Side-chain replacements in an antibody against a Treponema dehydratase

A phenylalanine on a beta strand stands out among the many charged side chains of this site on the target, beta-hydroxyacyl-ACP dehydratase from Treponema. The binder is an antibody Fv. All structures and binding changes here are computed, not measured.

Target sequence: MIIEHDELSTLVPHSGKMFIIDRISDADAKAWKIESQTKITRDFMFYDEKLDAAPNYACFEIIAQTISALTGLYARENGLPPNMGFILSVSNLHFEFDSIKEGQIVTAQAQREAAVDNVYSFTAELFLDGKPAGSGNLTVMEASE

Starting antibody: VH: QVQLQESGPGLVKPSETLSLTCTVSGFDFSFAIIHWVRQAPGKGLEWLGVINGDGNTTYNTPFTSRLTISVDTSKNQFSLKLSSVTAADTAVYYCAREGFDRSFHWGQGTLVTVSS VL: EIVLTQSPDFQSVTPKEKVTITCRASQSVSKNLHWYQQKPDQSPKLLIKHASTLESGIPSRFSGSGSGTDFTLTINSLEAEDAATYYCQQLYDYPFTFGQGTKLEIK

Backbone model:
């Protein structure tokens, strides 16, 4: 299932932050698995003119928004309103690169490993132009509203 | 659905340039990641390089001086040029799209024979 | 460059038997390894992705295991249509590389 940027922004509650991922390239809400793609351009929110690139920590936000899109997709498929999530912890976050050049495609994959009540554990994988480039584990709490 | 179709000359003379196209459909071209792989008759698979939809490339080291991989967004085509060919470059050439879950979706392949 | 070494190079097998093919990487590739089947005059067909995940549409008699440097493709109860050449591929680092292949024939 492919979801483009304009539709994608409707899957997550407004958080006061600009939505930065470009599309969902595939998702399976029943399996709690999602993949996003983001092309780094000079208009990218984290693009740093001094680096002439985006810094690697922009990928944390890419991962966070990819997970938010998955939870939003799950809610929509189950007739539930979208809900906000909070990152409780991040562990083993690792990037094989310092920055992402203009024109590179960041692919982020996220999969839920566990759920207890409204707390979810995810693994995330990052790819630059198809090459494995990082990973991390995130624990997310879904707000009760 | 994802579709890739290689097209090429079939026969190329030694020292000339081999030119191939990969015509694609079923995915967003601007986010594409396309690999080129070849297989000499009776031999294994050899990765040549990769290109994204913006034209960023990485080549396998032995080919860096002879290989050009490019993209033409107006034609939904990826192209490969290999210069100064010899009989050792006789192979079936594949393009493949790296898709979801890092699956490769392969084209049908096209045989190129390098012969006088 | 990461070298993948498959074993055996060739095997003649009786239908309904279990077949095991191994792939050894010269350095760790974690789970970044795919298995392919290739029949004459055809493109490679993906069987197993990420060492152990069965590709959609592939019969359940195929399975994969391993991580790091040692990987195994298993065919439980071989069928006649499984006669082919099998390749492993690592997707950990460029250049992406393939094993030399294992040819299976039916007795």
């Amino acid at each position: 299932m492919i979801i483009e940027h304009d539709e994608l922004s409707t899957l997550v509650p407004h958080s006061g932050k600009m939505f930065i991922i470009d599309r969902i390239s595939d998702a399976d809400a029943k399996a709690w698995k999602i993949e996003s793609q983001t092309k780094i351009t000079r208009d990218f929110m984290f693009y740093d003119e001094k680096l002439d690139a985006a810094p690697n920590y922009a990928c944390f936000e890419i991962i966070a928004q990819t997970i938010s899109a998955l939870t939003g997709l799950y809610a929509r498929e189950n007739g539930l309103p979208p809900n906000m999530g909070f990152i409780l912890s991040v562990s083993n976050l690792h990037f094989e690169f310092d920055s992402i050049k203009e024109g590179q495609i960041v692919t982020a994959q996220a999969q839920r490993e566990a759920a207890v009540d409204n707390v979810y554990s995810f693994t995330a994988e990052l790819f630059l132009d198809g090459k494995p480039a990082g990973s991390g584990n995130l624990t997310v709490m879904e707000a009760s509203e | 659905q994802v579709q890739l179709q290689e097209s090429g000359p079939g026969l190329v003379k030694p020292s000339e340039t081999l030119s191939l196209t990969c015509t694609v459909s079923g995915f967003d071209f601007s986010f594409a990641i396309i690999h080129w792989v070849r297989q000499a008759p009776g031999k294994g698979l050899e990765w040549l390089g990769v290109i994204n939809g913006d034209g960023n490339t990485t080549y396998n080291t032995p080919f860096t001086s002879r290989l050009t991989i490019s993209v033409d967004t107006s034609k939904n085509q990826f192209s490969l040029k290999l210069s100064s060919v010899t009989a050792a470059d006789t192979a079936v050439y594949y393009c493949a799209r790296e898709g979801f879950d890092r699956s490769f979706h392969w084209g049908q392949g096209t045989l190129v024979t390098v012969s006088s | 460059e990461i070298v993948l070494t498959q074993s055996p190079d060739f095997q003649s097998v009786t239908p309904k038997e279990k077949v095991t093919i191994t792939c050894r990487a010269s350095q760790s590739v974690s789970k970044n390894l795919h298995w392919y089947q290739q029949k004459p005059d055809q493109s490679p067909k993906l069987l197993i992705k990420h060492a152990s995940t069965l590709e959609s549409g592939i019969p359940s008699r195929f399975s994969g295991s391993g991580s790091g440097t040692d990987f195994t493709l298993t065919i439980n109860s071989l069928e006649a249509e499984d006669a082919a050449t099998y390749y492993c591929q690592q997707l950990y680092d460029y250049p992406f590389t393939f094993g030399q292949g294992t040819k299976l024939e039916i007795k």

Numbering is sequential along each chain. Antibody residues are marked VH or VL, and unmarked residues belong to the target. Each variant is made from and compared with the incumbent, the best design so far.

Does binding rise after changing VH Gly99 to Tyr, VH Arg102 to Phe and VL Leu91 to Ile?

Prediction: No, it falls sharply. In the starting design, VH Arg102 in CDR-H3 lies against Phe127 and Pro132 and hydrogen bonds to the Gly130 backbone. VH Gly99 has no steady contact, and VL Leu91 only grazes Pro132. The variant cannot be placed reliably, so the cause stays open.

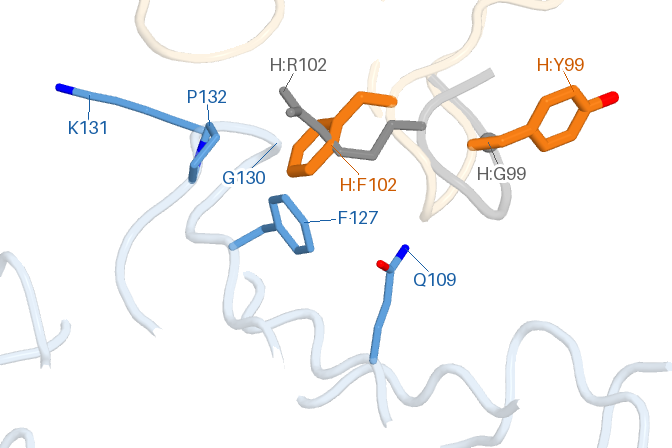
VH Arg102 to Phe and VH Gly99 to Tyr are overlaid on the incumbent's pose near Phe127 and Pro132, with old side chains gray, new ones orange and target residues blue. Each close-up shows one of several predicted models, with close polar atoms joined by dashes; some don't hold up in repeat predictions, and the text doesn't count them.

Is the VH Ile33 to Tyr variant better, worse or the same as the incumbent?

Prediction: Much worse. This CDR-H1 isoleucine rests against Asp129 in a target loop. No dependable binding geometry emerges with tyrosine, whose ring may be too bulky here.

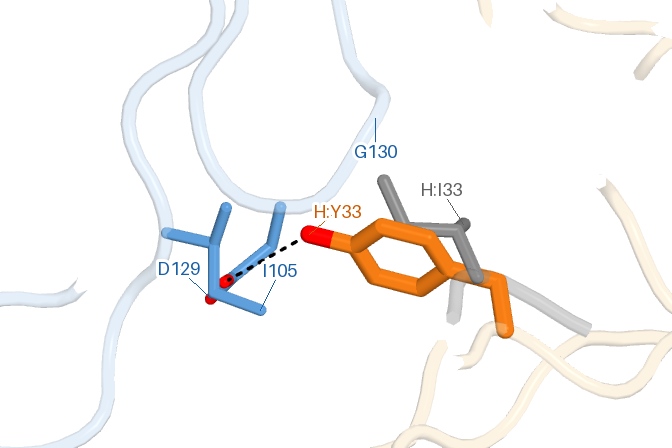
VH Ile33 to Tyr is shown with Ile105, Asp129 and Gly130.

Do VH Phe31 to Tyr, VH Asn56 to Leu and VH Gly99 to Asn together favour or disfavour binding?

Prediction: They disfavour it. VH Phe31 in CDR-H1 nestles among Asp22, Arg23, Gln37, Lys39 and Ile105, while VH Asn56 in CDR-H2 hydrogen bonds to the Gly103 backbone. A leucine side chain cannot make that bond, but the variant's placement is uncertain and no single replacement can be blamed.

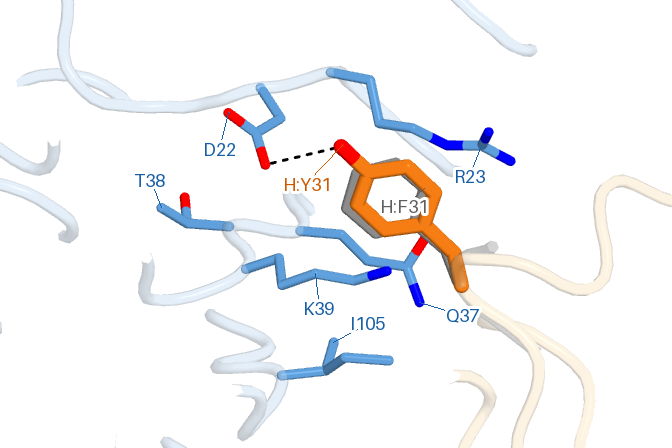
VH Phe31 to Tyr is shown among Asp22, Arg23, Gln37 and Lys39.

Does binding rise after changing VH Phe100 to Lys?

Prediction: Yes, it rises greatly. The CDR-H3 phenylalanine lies against two acids, Asp26 and Glu35. Lysine stays against Asp26 and forms a salt bridge with it, probably suiting this acidic patch better than a nonpolar ring does. This variant becomes the incumbent.

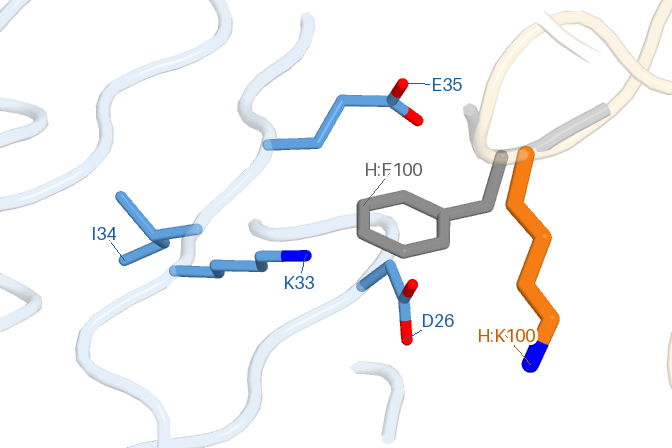
VH Phe100 to Lys is shown beside Asp26 and Glu35.

Is the VH Phe31 to Glu variant better, worse or the same?

Prediction: Much worse. The ring's broad contact with the target strands gives way to an uncertain placement. Glutamate offers less nonpolar surface and may be repelled by Asp22, despite the nearby Arg23 and Lys39.

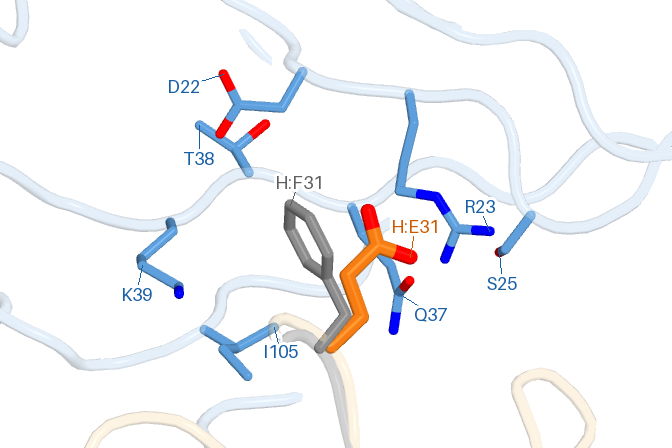
VH Phe31 to Glu is overlaid on the incumbent's pose near Asp22, Arg23 and Lys39.

Does VH Asp101 to Ser favour or disfavour binding?

Prediction: It favours binding. This CDR-H3 position keeps its backbone hydrogen bond to Glu35 and adds a hydrogen bond to Asp26, although VH Ile33 loses touch with Gly130. A neutral hydroxyl plausibly sits more comfortably among these acids than another negative charge. The serine is carried forward.

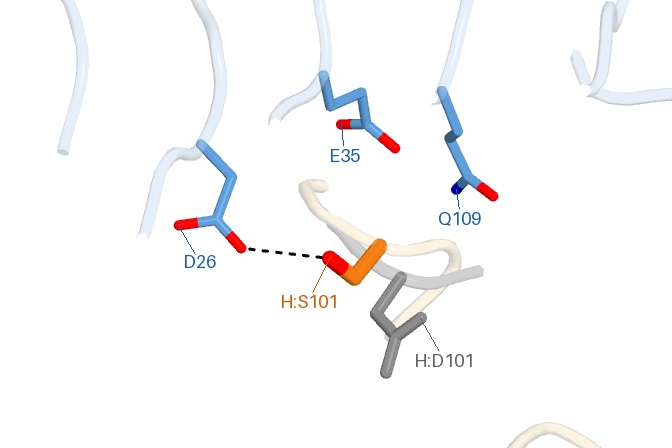
VH Asp101 to Ser is shown with Asp26, Glu35 and Gln109.

Does binding rise after changing VH Ser30 to Asp, VH Phe31 to His and VL Asp93 to Leu?

Prediction: No, it falls steeply. VH Asp30 trades a backbone hydrogen bond to Lys39 for a salt bridge. VH His31 gains hydrogen bonds to Asp22 and Gln37 but lacks the phenylalanine's contact with Lys39, and VL Leu93 in CDR-L3 gives up the salt bridge to Lys131. The new polar contacts apparently fail to repay the combined losses.

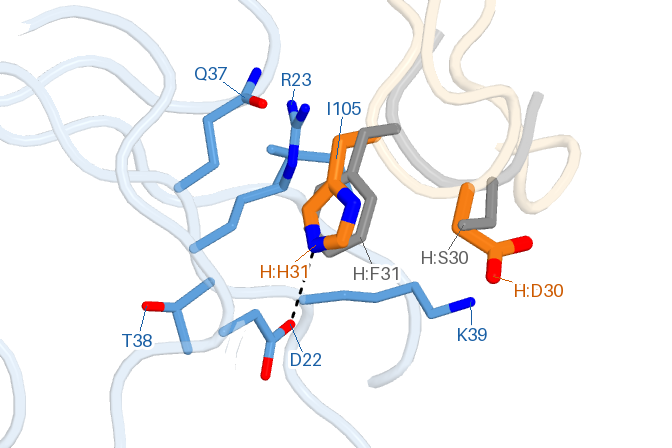
VH Phe31 to His and VH Ser30 to Asp are shown with Asp22, Gln37 and Lys39.

Is a variant with VH Glu98 to Leu, VH Lys100 to Tyr and VL Asn32 to Tyr better, worse or the same?

Prediction: Better. VH Leu98 keeps the contact with Gly130 while shedding a charge. VH Tyr100 gives up the Asp26 salt bridge and lies against Ile2, Ser25 and Gln37. In CDR-L1, where asparagine only brushes Pro132, VL Tyr32 covers Glu125, Phe127 and Pro132 and hydrogen bonds to Glu125.

Elsewhere, VL Lys31 gains a salt bridge to Glu125, and VH Asn56 loses its bond to Gly103. The wider VL footprint may help, but the credit cannot be divided. All three replacements enter the incumbent.

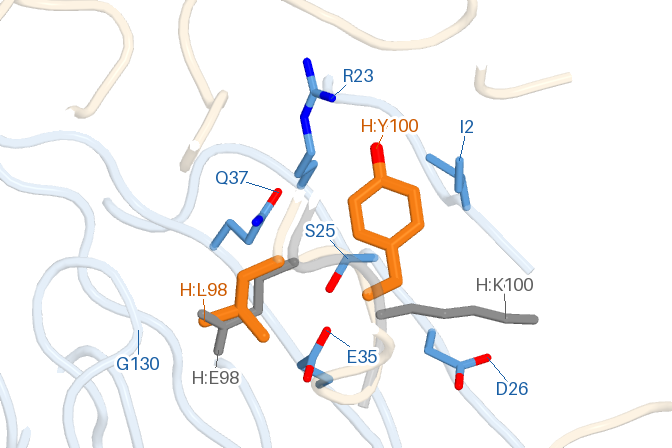
VH Lys100 to Tyr and VH Glu98 to Leu are shown with Ile2, Ser25, Asp26, Gln37 and Gly130.

Does binding rise after changing VH Asp54 to Met?

Prediction: No, it stays about flat. The CDR-H2 aspartate forms a salt bridge with Lys39, whereas methionine stretches along Lys39, Gly103, Gln104 and Ile105. VH Asp28 also loses its salt bridge to Arg23. Added packing seems to offset lost charge pairing, and the incumbent keeps its aspartate.

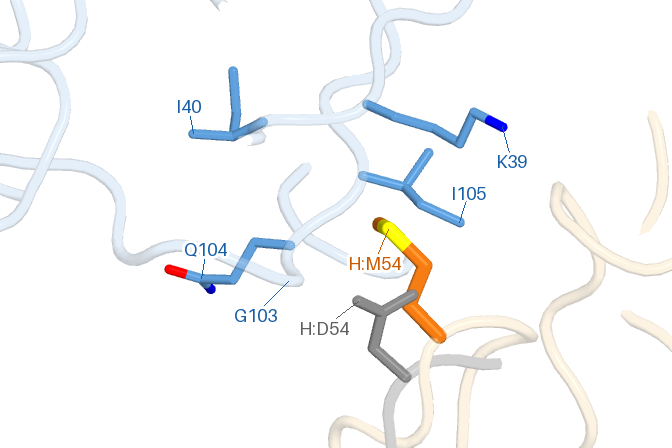
VH Asp54 to Met is shown with Lys39, Gly103, Gln104 and Ile105.

Is a variant with VH Asn56 to Ala, VH Ser101 to Asp and VH Arg102 to Asp better, worse or the same?

Prediction: Much worse. VH Ala56 loses only glancing contacts, but VH Asp101 loses the bonds to Asp26 and Glu35, and VH Asp102 leaves Phe127, Gly130 and Pro132 to skim Gln109. Two added acids near an acidic surface may push CDR-H3 away.

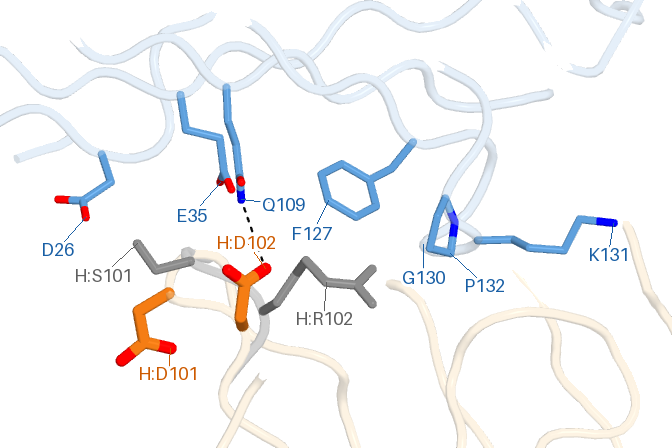
VH Arg102 to Asp and VH Ser101 to Asp are shown with Asp26, Glu35, Phe127 and Pro132.

Do VH Phe31 to Tyr, VH Arg102 to Asp and VL Tyr32 to Asn together favour or disfavour binding?

Prediction: They disfavour it. VH Tyr31 adds hydrogen bonds to Asp22 and Gln37 but loses Ile105. VH Asp102 sits close to the like-charged Asp26, and VL Asn32 scarcely reaches Pro132. Both positions let go of Phe127, which plausibly contributes to the decline.

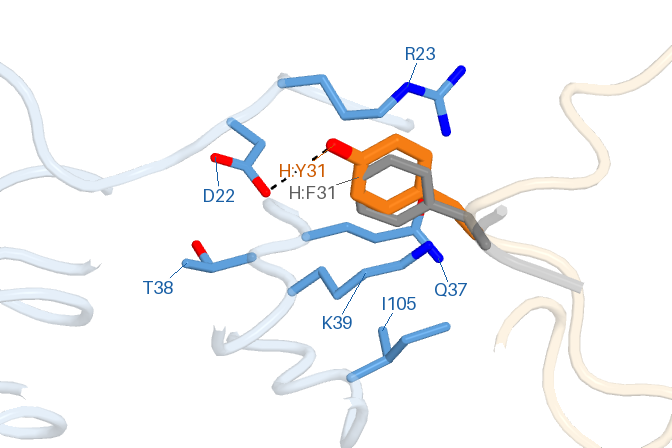
VH Phe31 to Tyr is shown with Asp22, Gln37, Lys39 and Ile105.

Does binding rise after changing VH Arg102 to His?

Prediction: No, it falls. Histidine retains the contacts with Phe127 and Pro132 and the bond to the Gly130 backbone, so its own contacts do not explain the drop. Arginine's positive charge may matter, as may the loss of contact between VL Phe96 and Lys131.

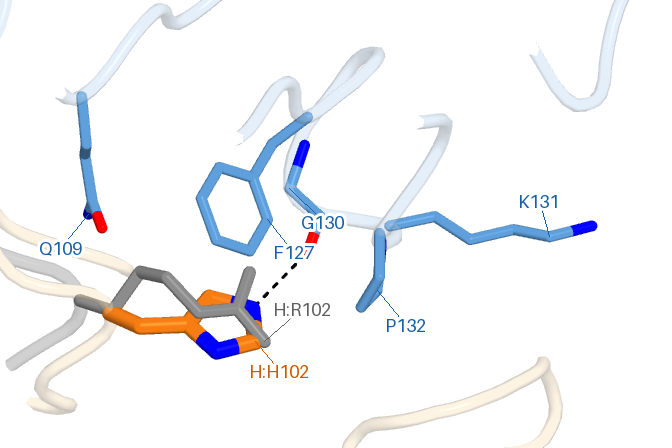
VH Arg102 to His is shown with Phe127, Gly130, Lys131 and Pro132.

Is a variant with VH Asp28 to Trp, VH Ile33 to His and VH Tyr100 to His better, worse or the same?

Prediction: Much worse. Tryptophan cannot reproduce the salt bridge from VH Asp28 to Arg23, and the histidines replace side chains that rest on Asp129 and on Ile2, Ser25 and Gln37. With no trustworthy structure for the complex, their separate effects are unknown.

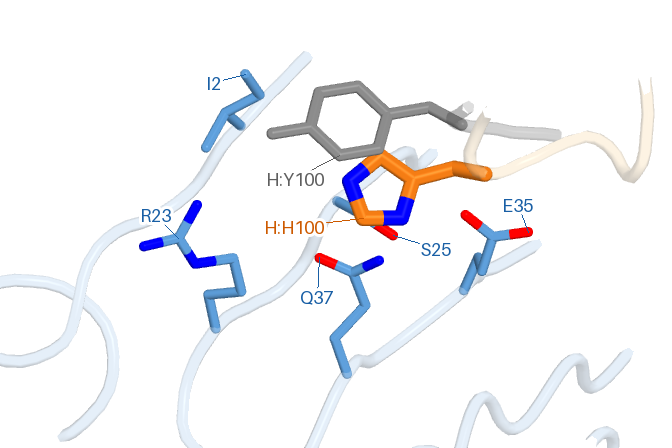
VH Tyr100 to His is overlaid on the incumbent's pose near Ile2, Ser25 and Gln37.

Does VH Asn52 to Ala favour or disfavour binding?

Prediction: It disfavours binding. This CDR-H2 asparagine links two target loops through hydrogen bonds to Asp129 and the Gly103 backbone. Alanine still touches Asp129 but makes neither bond, the likely source of the loss.

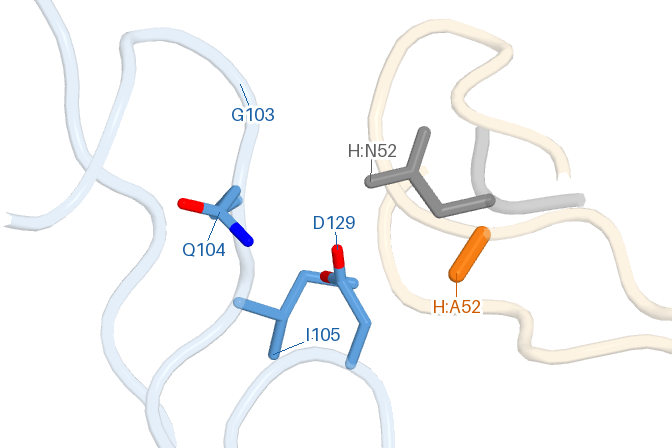
VH Asn52 to Ala is shown with Gly103, Ile105 and Asp129.

Does binding rise after changing VH Ile33 to Arg, VH Tyr100 to His and VH Ser101 to Tyr?

Prediction: No, it falls. VH Arg33 gains a salt bridge to Asp129, and VH Tyr101 spreads over Asp26, Lys33, Ile34, Glu35 and Gln109. However, VH His100 leaves Ile2 and Gln37, VH Asn52 loses both hydrogen bonds, and VH Asp28 loses its salt bridge. The larger side chains may win their contacts at their neighbours' expense.

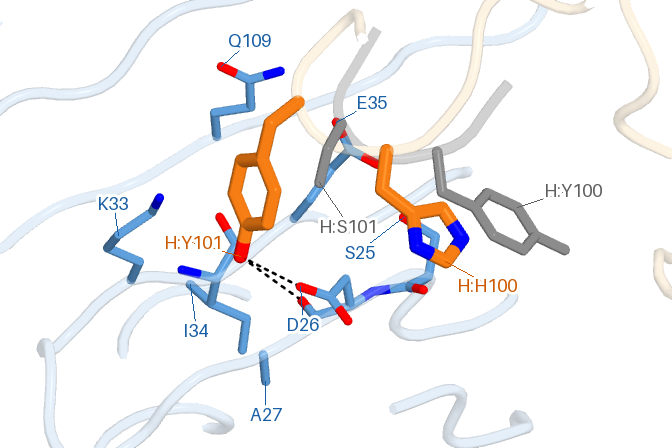
VH Ser101 to Tyr and VH Tyr100 to His are shown with Ser25, Asp26, Ile34 and Glu35.

Is the VH Arg102 to Ile variant better, worse or the same?

Prediction: Worse. Isoleucine meets Asp26 instead of Phe127 and Pro132, and the Gly130 hydrogen bond disappears. This short, branched side chain probably lacks the reach and polarity that arginine supplies.

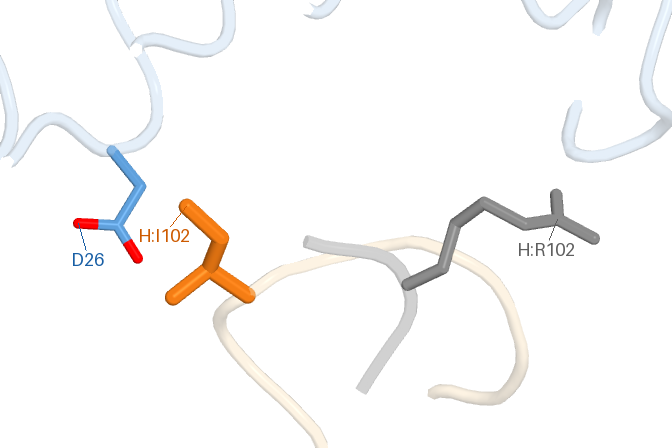
VH Arg102 to Ile is shown beside Asp26, with the incumbent overlaid on the variant's pose.

The best design overall carries VH Glu98 to Leu, VH Phe100 to Tyr, VH Asp101 to Ser and VL Asn32 to Tyr. Its interface is confidently modelled, and it is predicted to bind far better than the start.

Final antibody: VH: QVQLQESGPGLVKPSETLSLTCTVSGFDFSFAIIHWVRQAPGKGLEWLGVINGDGNTTYNTPFTSRLTISVDTSKNQFSLKLSSVTAADTAVYYCARLGYSRSFHWGQGTLVTVSS VL: EIVLTQSPDFQSVTPKEKVTITCRASQSVSKYLHWYQQKPDQSPKLLIKHASTLESGIPSRFSGSGSGTDFTLTINSLEAEDAATYYCQQLYDYPFTFGQGTKLEIK

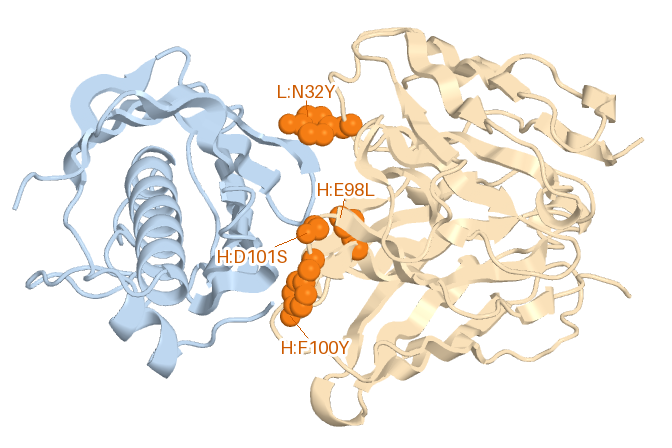
The whole final complex shows the target in pale blue, the antibody in pale orange and side chains that differ from the start as orange spheres.

What does this target want from a binder? The predictions favour VH Phe31 against the strands, a compact VH Ile33 beside Asp129, a hydrogen-bonding VH Asn52 between the loops, and VH Arg102 across Phe127 and Pro132. Near Asp26 and Glu35, they prefer a small neutral hydroxyl at VH position 101 to an acid. At VH position 100, lysine far outperforms phenylalanine, while tyrosine is supported only in combination with VH Leu98 and VL Tyr32. VH position 54 accepts either aspartate or methionine.

The predictions argue against acids at VH positions 31, 101 and 102, against extra bulk at VH position 33, and against adding contacts at the cost of those that carry the interface.